# A nanobody against the transcriptional activator FlhC

The surface that this nanobody covers on FlhC, a transcriptional activator from an unclassified Acidovorax, is built mostly from helices, with smaller contributions from strands and loops. Leucines and alanines make much of it nonpolar, and charged and polar side chains lie among them.

Target sequence: MQLAKLEQLQYARELIQAKLRLSIVAALTDLTLEPLRKMWKEIHGERSPNGKLPESALSYVKTVQMVRNLSAIVLLHQRLHKTKEIQPRTLLQTWHAHNALLGQVDPSNVLDINAAYYALRDVRSNLLTVMQCNNCRISYIYDRELSLTSHCPYCKGE

Starting nanobody sequence: QVQLVESGGGLVQSGDSLRLSCTASGRSVKNDVMGWYRQAPGKRRELVADILLESLIVYADSVKGRFTISRDNTKDTVYLQMNSLKPEDTAVYYCNAFSLLVLPEYWGKGTQVTVSS

Computed backbone of the complex, before any changes:
């Protein structure tokens, strides 16, 4: 077994422990779905969820607090890893750090890893933009069609 | 409303060690990403090391194994232990505080490190 494949299997385990969707785990680790399904059942004691699932950051945005949390994950990923590219390590480190830091302030800031992934992916793909507030200078995620991002989620200055 | 004051820079010989300190005032920085950056003459500022709460640490490849970042949140202080210094480490070293909760990113005024061959 190549050491690189063993490393990707270890990442797959961590991502599955965090309940990242298996199609995303497969894409990030370059593993096929069959071993991942077996691993999911081994870890969680049940089959992975199926059915219609959210597939965009916007599907998670129901509150201004969620805009702040998704903005925080995007900014933290760029700060810690200096890249928009998403790898198992960068996602896991950023997500763990976000939840440890902001979840310590308020448990409702604890973020679903799938929401974190989609925010990072959608910014990388330019489906979401990052704007800087003219009043408080904090950067946040923005979509022209999403009213929850029409004002700065931190200072309400717009 | 954070002031960052660096200390510990100086002139040293190749192979020597230095320890930089950066003390924050104005508010606690315990929940900030704290970092050390450096800028040599004619070059852009580059990351040396970042440290987040709970010891998530990132190093530039050029300093891995030689430099160690640490922090003491009871003193709002971040440190950079620089071992096996090389002439290419010569730069002004800046302390940085990055917060997700408050604006903006804060920079110290820098401390000069000069490594002679």
């Amino acid at each position: 077994m190549q050491l690189a494949k063993l490393e990707q299997l270890q990442y797959a385990r961590e991502l599955i422990q965090a309940k990242l969707r298996l199609s995303i785990v497969a894409a990030l680790t370059d593993l096929t779905l069959e071993p991942l399904r077996k691993m999911w059942k081994e870890i969680h004691g049940e089959r992975s969820p199926n059915g219609k699932l959210p597939e965009s950051a916007l599907s998670y945005v129901k509150t201004v607090q969620m805009v702040r949390n998704l903005s925080a994950i995007v900014l933290l990923h760029q700060r810690l890893h200096k890249t928009k590219e998403i790898q198992p390590r960068t996602l896991l480190q950023t997500w763990h750090a976000h939840n440890a830091l902001l979840g310590q302030v308020d448990p409702s800031n604890v973020l679903d890893i799938n929401a974190a992934y989609y925010a990072l992916r959608d910014v990388r793909s330019n489906l979401l933009t990052v704007m800087q507030c003219n009043n408080c200078r904090i950067s946040y995620i923005y979509d022209r069609e999403l009213s929850l991002t029409s004002h700065c989620p931190y200072c309400k200055g717009e | 409303q954070v002031q960052l004051v660096e200390s510990g820079g100086g002139l040293v010989q190749s192979g020597d060690s230095l320890r930089l300190s950066c003390t924050a005032s104005g508010r606690s920085v315990k929940n900030d990403v704290m970092g050390w950056y450096r800028q040599a003459p004619g070059k852009r500022r580059e990351l040396v090391a970042d440290i987040l709460l709970e010891s998530l640490i990132v190093y530039a490849d050029s300093v891995k194994g030689r430099f160690t970042i640490s922090r003491d949140n009871t003193k709002d202080t971040v440190y950079l232990q620089m071992n096996s210094l090389k002439p290419e480490d010569t730069a002004v070293y800046y302390c940085n505080a990055f917060s997700l909760l408050v604006l903006p990113e804060y920079w110290g005024k820098g401390t000069q490190v000069t490594v002679s061959s």

Residues are numbered sequentially along each chain, not by an antibody scheme. Every structure and every effect on binding described here is computed rather than measured.

At the start, binder Asp50 and Glu105 form salt bridges with target Arg79, and binder Asn96 hydrogen-bonds to it. Leucines from the binder's CDR2 and CDR3 loops rest against target Leu76, Leu80, Leu101 and Leu102. Each step alters the best design so far and is judged against it.

Step 1. In this model, L53R appears to leave the binder no better or worse at binding the target. Binder Leu53, in CDR2, only grazes target Leu101, and the arginine likewise only grazes target Ala100. A position so lightly engaged can probably carry a charge without burying it. The starting design stays.

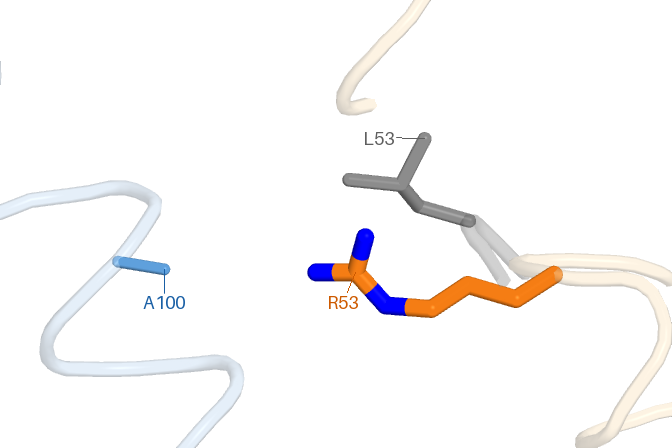
L53R near target Ala100, with the old binder laid onto the new pose, the old side chain in gray, the new one in orange and the target in blue. Each close-up shows one of several predicted models, with close polar atoms joined by dashes; the description keeps to bonds found in a majority of the models.

Step 2. L56N seems not to matter for predicted binding. Binder Leu56, also in CDR2, lies against target Leu80 and Gln93, while asparagine keeps only the contact with Leu80. This suggests that a large nonpolar side chain is not essential here. The substitution is not kept.

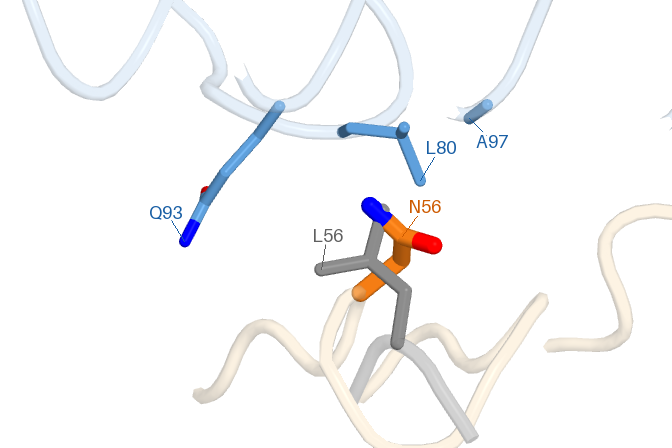
L56N with target Leu80, Gln93 and Ala97.

Step 3. F98W is predicted to be an affinity-enhancing change. In CDR3, binder Phe98 rests on target Arg79. Tryptophan retains that contact and reaches target Leu75 and Leu76, and binder Leu52 now meets target Leu76 as well. The larger ring probably helps by shielding more of the nonpolar helix face from water. This variant becomes the best design so far.

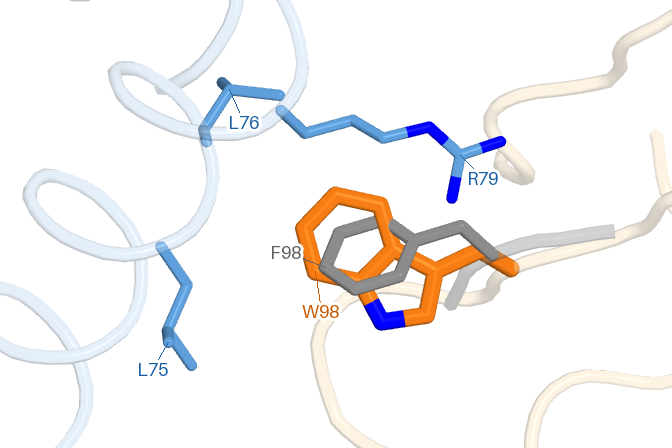
F98W with target Leu75, Leu76 and Arg79.

Step 4. For the D50W/E105Q variant, the computed strength of binding shrinks sharply. Binder Asp50 in CDR2 and Glu105 in CDR3 each form a salt bridge with target Arg79 beforehand. The variant cannot be placed reliably on the target, so its contacts are unknown. Lost negative charge is a plausible cause, as is the bulk of tryptophan, but the effects of the substitutions cannot be separated. Both are discarded.

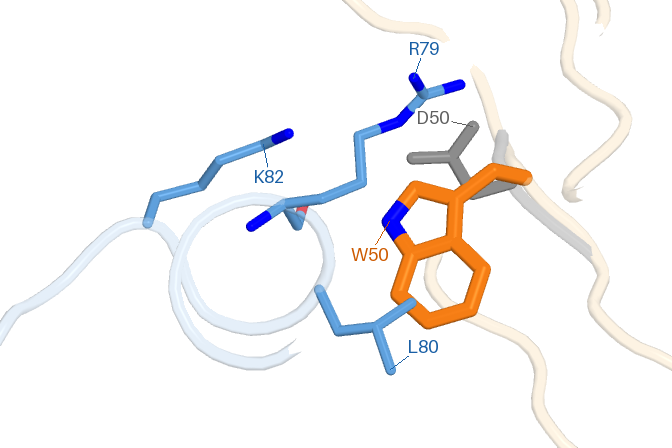
D50W with target Arg79, Leu80 and Lys82, the variant laid onto the earlier design's pose.

Step 5. As modelled, E105R appears to leave the binder far worse at binding the target. The glutamate that pairs with target Arg79 gives way to a positive side chain, and again no trustworthy pose emerges. The likely reason is that an attraction has become a repulsion. Made alone, this substitution shows that binder position 105 is sensitive in itself, and Glu105 stays.

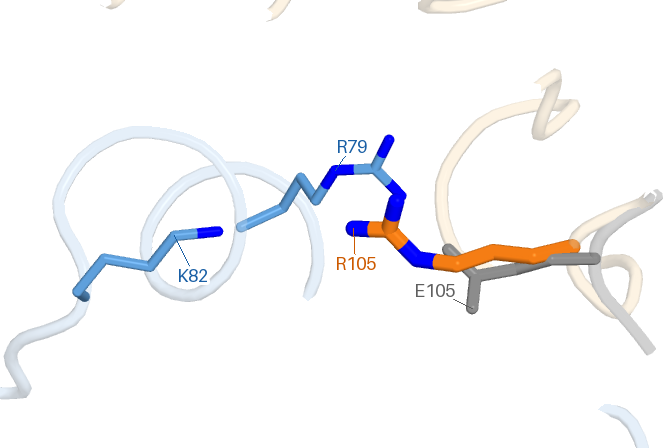
E105R with target Arg79 and Lys82, the variant laid onto the earlier design's pose.

Step 6. P104R seems to help predicted binding greatly. Binder Pro104, in CDR3, has no consistent contact with the target, whereas arginine lies against the target's strand residue Ile138. Binder Leu103 also gains target Ser71 and Ala72, and binder Leu53 gains target Ala97. Arginine's long aliphatic stem suits an isoleucine neighbour, and removing proline may also let the loop settle closer. The substitution is carried forward.

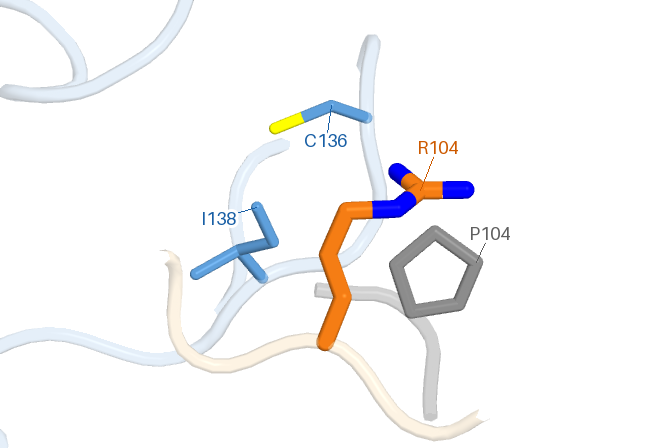
P104R with target Cys136 and Ile138, the old binder laid onto the new pose.

Step 7. L56E/L100E is computed to be a strongly affinity-reducing change. Binder Leu56 rests against target Gln93, which its replacement only brushes. Binder Leu100, in CDR3, sits among target Leu76, Leu101 and Leu102. Glutamate there meets target Ala72, Leu76 and Leu102 and hydrogen-bonds to target His98. Elsewhere, binder Leu53 loses its packing, and binder Tyr37 its hydrogen bond to target Arg79. Burying a carboxylate among leucines may cost more than the new bond repays, although either substitution could be responsible. Neither is kept.

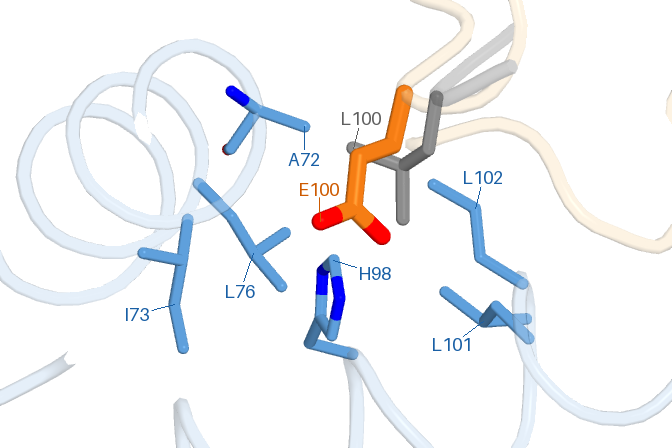
L100E with target Ala72, Leu76, His98, Leu101 and Leu102.

Step 8. With L103V, the predicted strength of binding shrinks. Binder Leu103, in CDR3, spans target Ser71, Ala72, Leu75, Ile138 and Tyr154, and valine retains only Leu75 and Tyr154. Both side chains are nonpolar, so the difference is probably one of reach and shape, with valine too short to bridge helix and strand. Leucine stays.

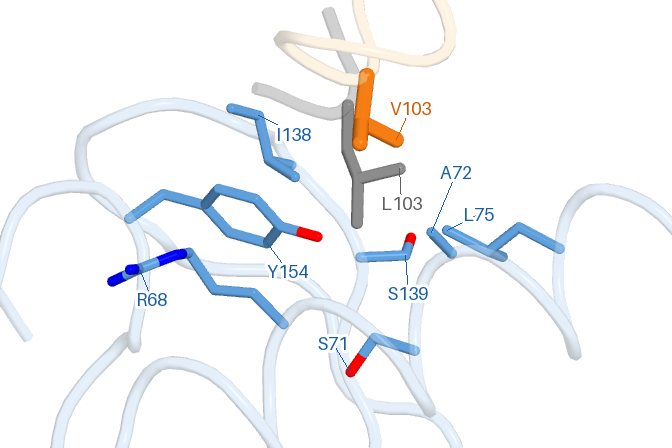
L103V with target Ser71, Ala72, Leu75, Ile138 and Tyr154.

Step 9. In this model, L52N appears to make the binder much worse at binding the target. Binder Leu52, in CDR2, nestles against target Leu76, Leu80 and Leu101, while asparagine makes only a glancing contact with target Ala97. Binder Leu53 and Leu103 also lose some packing. The exchange tolerated at binder position 56 is costly here, presumably because a polar amide is a poor partner for a cluster of leucines. The variant is dropped.

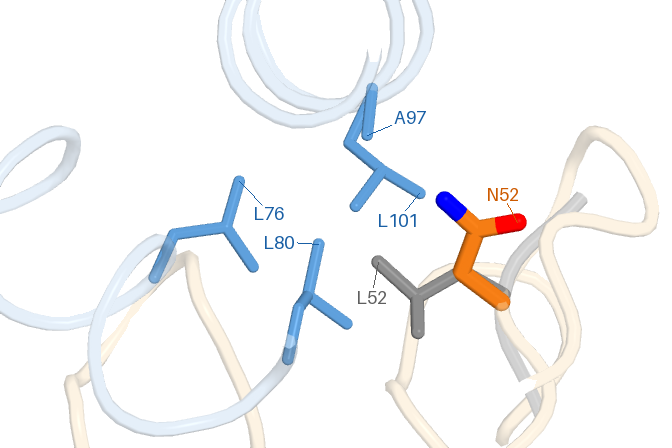
L52N with target Leu76, Leu80, Ala97 and Leu101.

Step 10. V58N seems to help binding in the prediction. Binder Val58, in CDR2, leans on target Leu80, and asparagine instead hydrogen-bonds to that residue's backbone. Meanwhile binder Asp50 moves its salt bridge from target Arg79 to target Lys82, and binder Leu53 loosens from target Ala97 and Leu101. The new hydrogen bond plausibly explains the gain, since even a nonpolar residue offers polar main-chain atoms. Asn58 joins the best design so far.

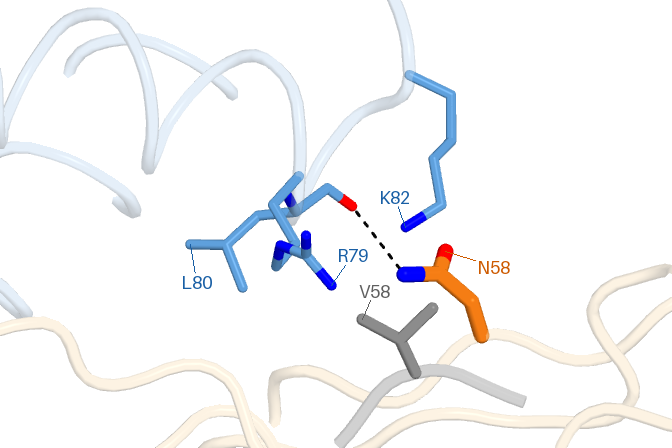
V58N with target Arg79, Leu80 and Lys82.

Step 11. N31L is an affinity-neutral change in the modelled complex. Binder Asn31, in CDR1, lies against target Leu101, and leucine does the same, while binder Leu53 regains contact with that target residue. The contacts do not explain why the more nonpolar pairing brings no benefit. Asn31 stays.

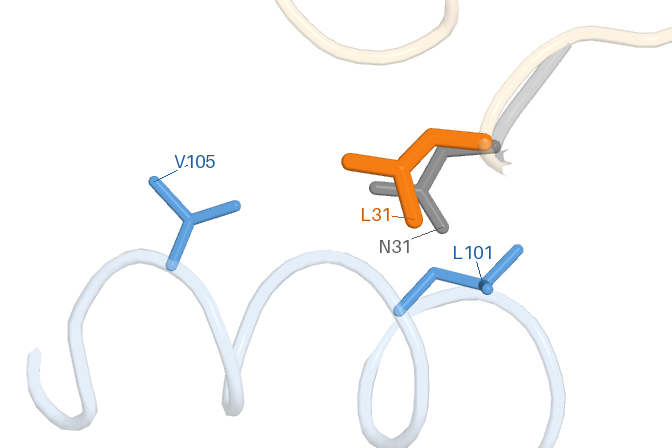
N31L with target Leu101 and Val105.

Step 12. For the L53M variant, the expected strength of binding persists. Leucine and methionine at this CDR2 position both merely skim target Ala97. Together with the earlier arginine, this suggests a peripheral site where side-chain identity counts for little. The best design so far is unchanged.

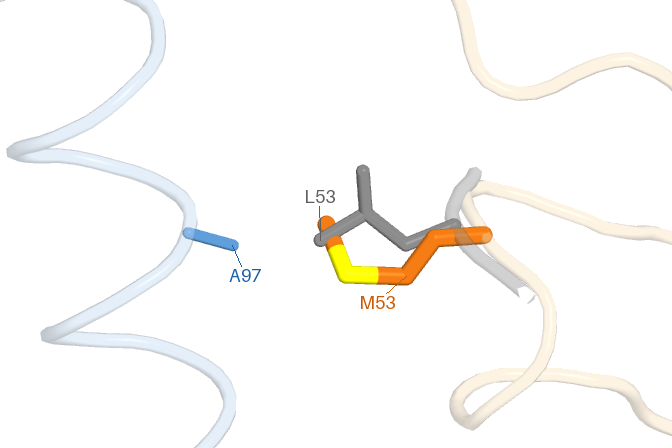
L53M with target Ala97.

Step 13. In this model, L100G/L101E appears to leave the binder better at binding the target. Binder Leu100 gives up its packing against target Leu76, Leu101 and Leu102, and glycine only brushes target Ala72 and Leu102. Binder Leu101 lies against target Leu102, whereas its glutamate replacement meets target Val105. Binder Trp98 gains target Ala72 and binder Asn58 gains target Lys82, though binder Leu103 loses target Leu75. These contacts do not readily explain an improvement. Glycine may let CDR3 adjust its fit, but neither substitution is tested alone, and both are carried forward.

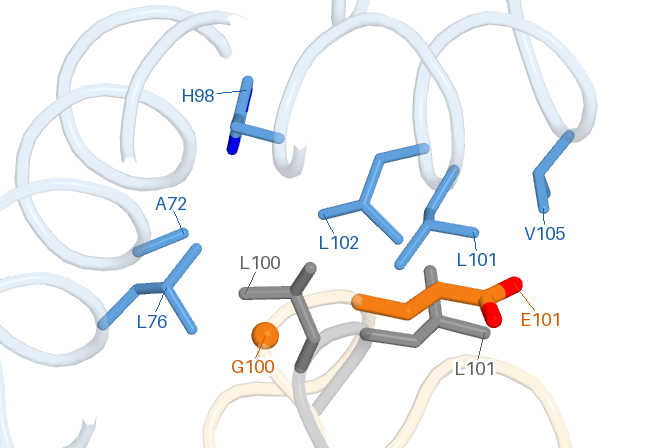
L100G/L101E with target Ala72, Leu76, Leu101, Leu102 and Val105.

Step 14. L56V/R104G seems to hurt predicted binding severely. Binder Leu56 contacts target Leu80 and Gln93, but valine finds no lasting partner. Binder Arg104 by now hydrogen-bonds to the backbone of target Cys136 as well as lying on target Ile138, and glycine keeps only a faint contact with the latter. Losing the arginine is a likely cause, given step 6, although the valine may contribute. Both substitutions are discarded.

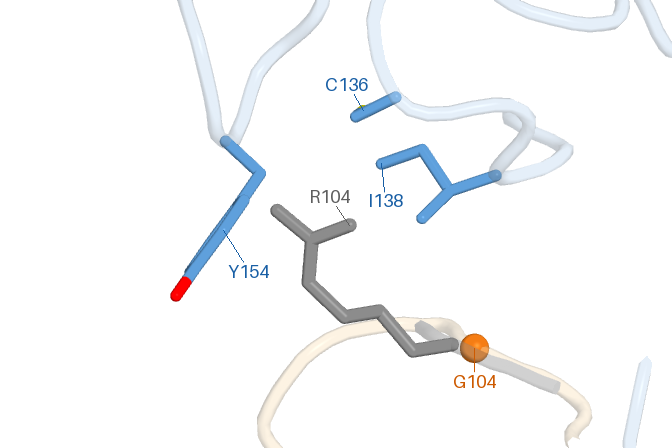
R104G with target Cys136, Ile138 and Tyr154.

Step 15. V33P is predicted to reduce affinity greatly. Binder Val33, in CDR1, rests against target Arg79, and with proline the binder has no dependable placement. Proline restricts the backbone and lacks an amide hydrogen, so it may distort the structure that supports this contact. Valine stays.

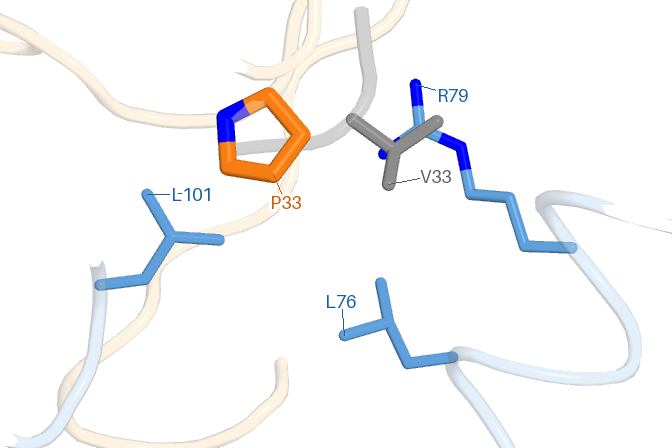
V33P with target Leu76, Arg79 and Leu101, the variant laid onto the earlier design's pose.

The best design overall comes from step 13 and carries V58N/F98W/L100G/L101E/P104R. It is predicted to bind far better than the starting nanobody, and its interface is modelled with confidence.

Final nanobody sequence: QVQLVESGGGLVQSGDSLRLSCTASGRSVKNDVMGWYRQAPGKRRELVADILLESLINYADSVKGRFTISRDNTKDTVYLQMNSLKPEDTAVYYCNAWSGEVLREYWGKGTQVTVSS

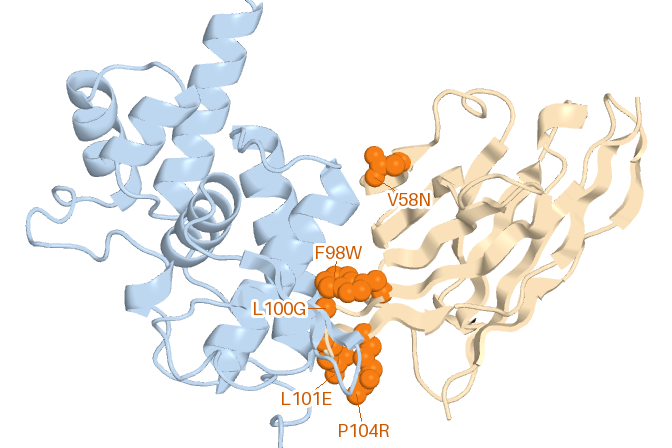
The whole final complex, with the target in pale blue, the binder in pale orange and the side chains that differ from the start as orange spheres.

On the leucine-rich helices of FlhC, the predictions favor nonpolar side chains with enough reach: tryptophan at binder position 98 and leucine at 52 and 103. Around target Arg79 and Lys82, they favor keeping the binder's acidic Glu105 and Asp50, together with Val33. They also favor side chains that can hydrogen-bond to the target's backbone, namely binder Asn58 at target Leu80 and binder Arg104 at target Cys136, the arginine also covering target Ile138. Binder Gly100 and Glu101 are supported only as a pair. Binder positions 31 and 53 tolerate the substitutions tried, and 56 accepts asparagine.

In the binder, the predictions argue against a positive charge at 105, a small polar residue at 52, a shorter side chain at 103 and proline at 33. They also disfavor D50W/E105Q, L56E/L100E and L56V/R104G, each as a combination.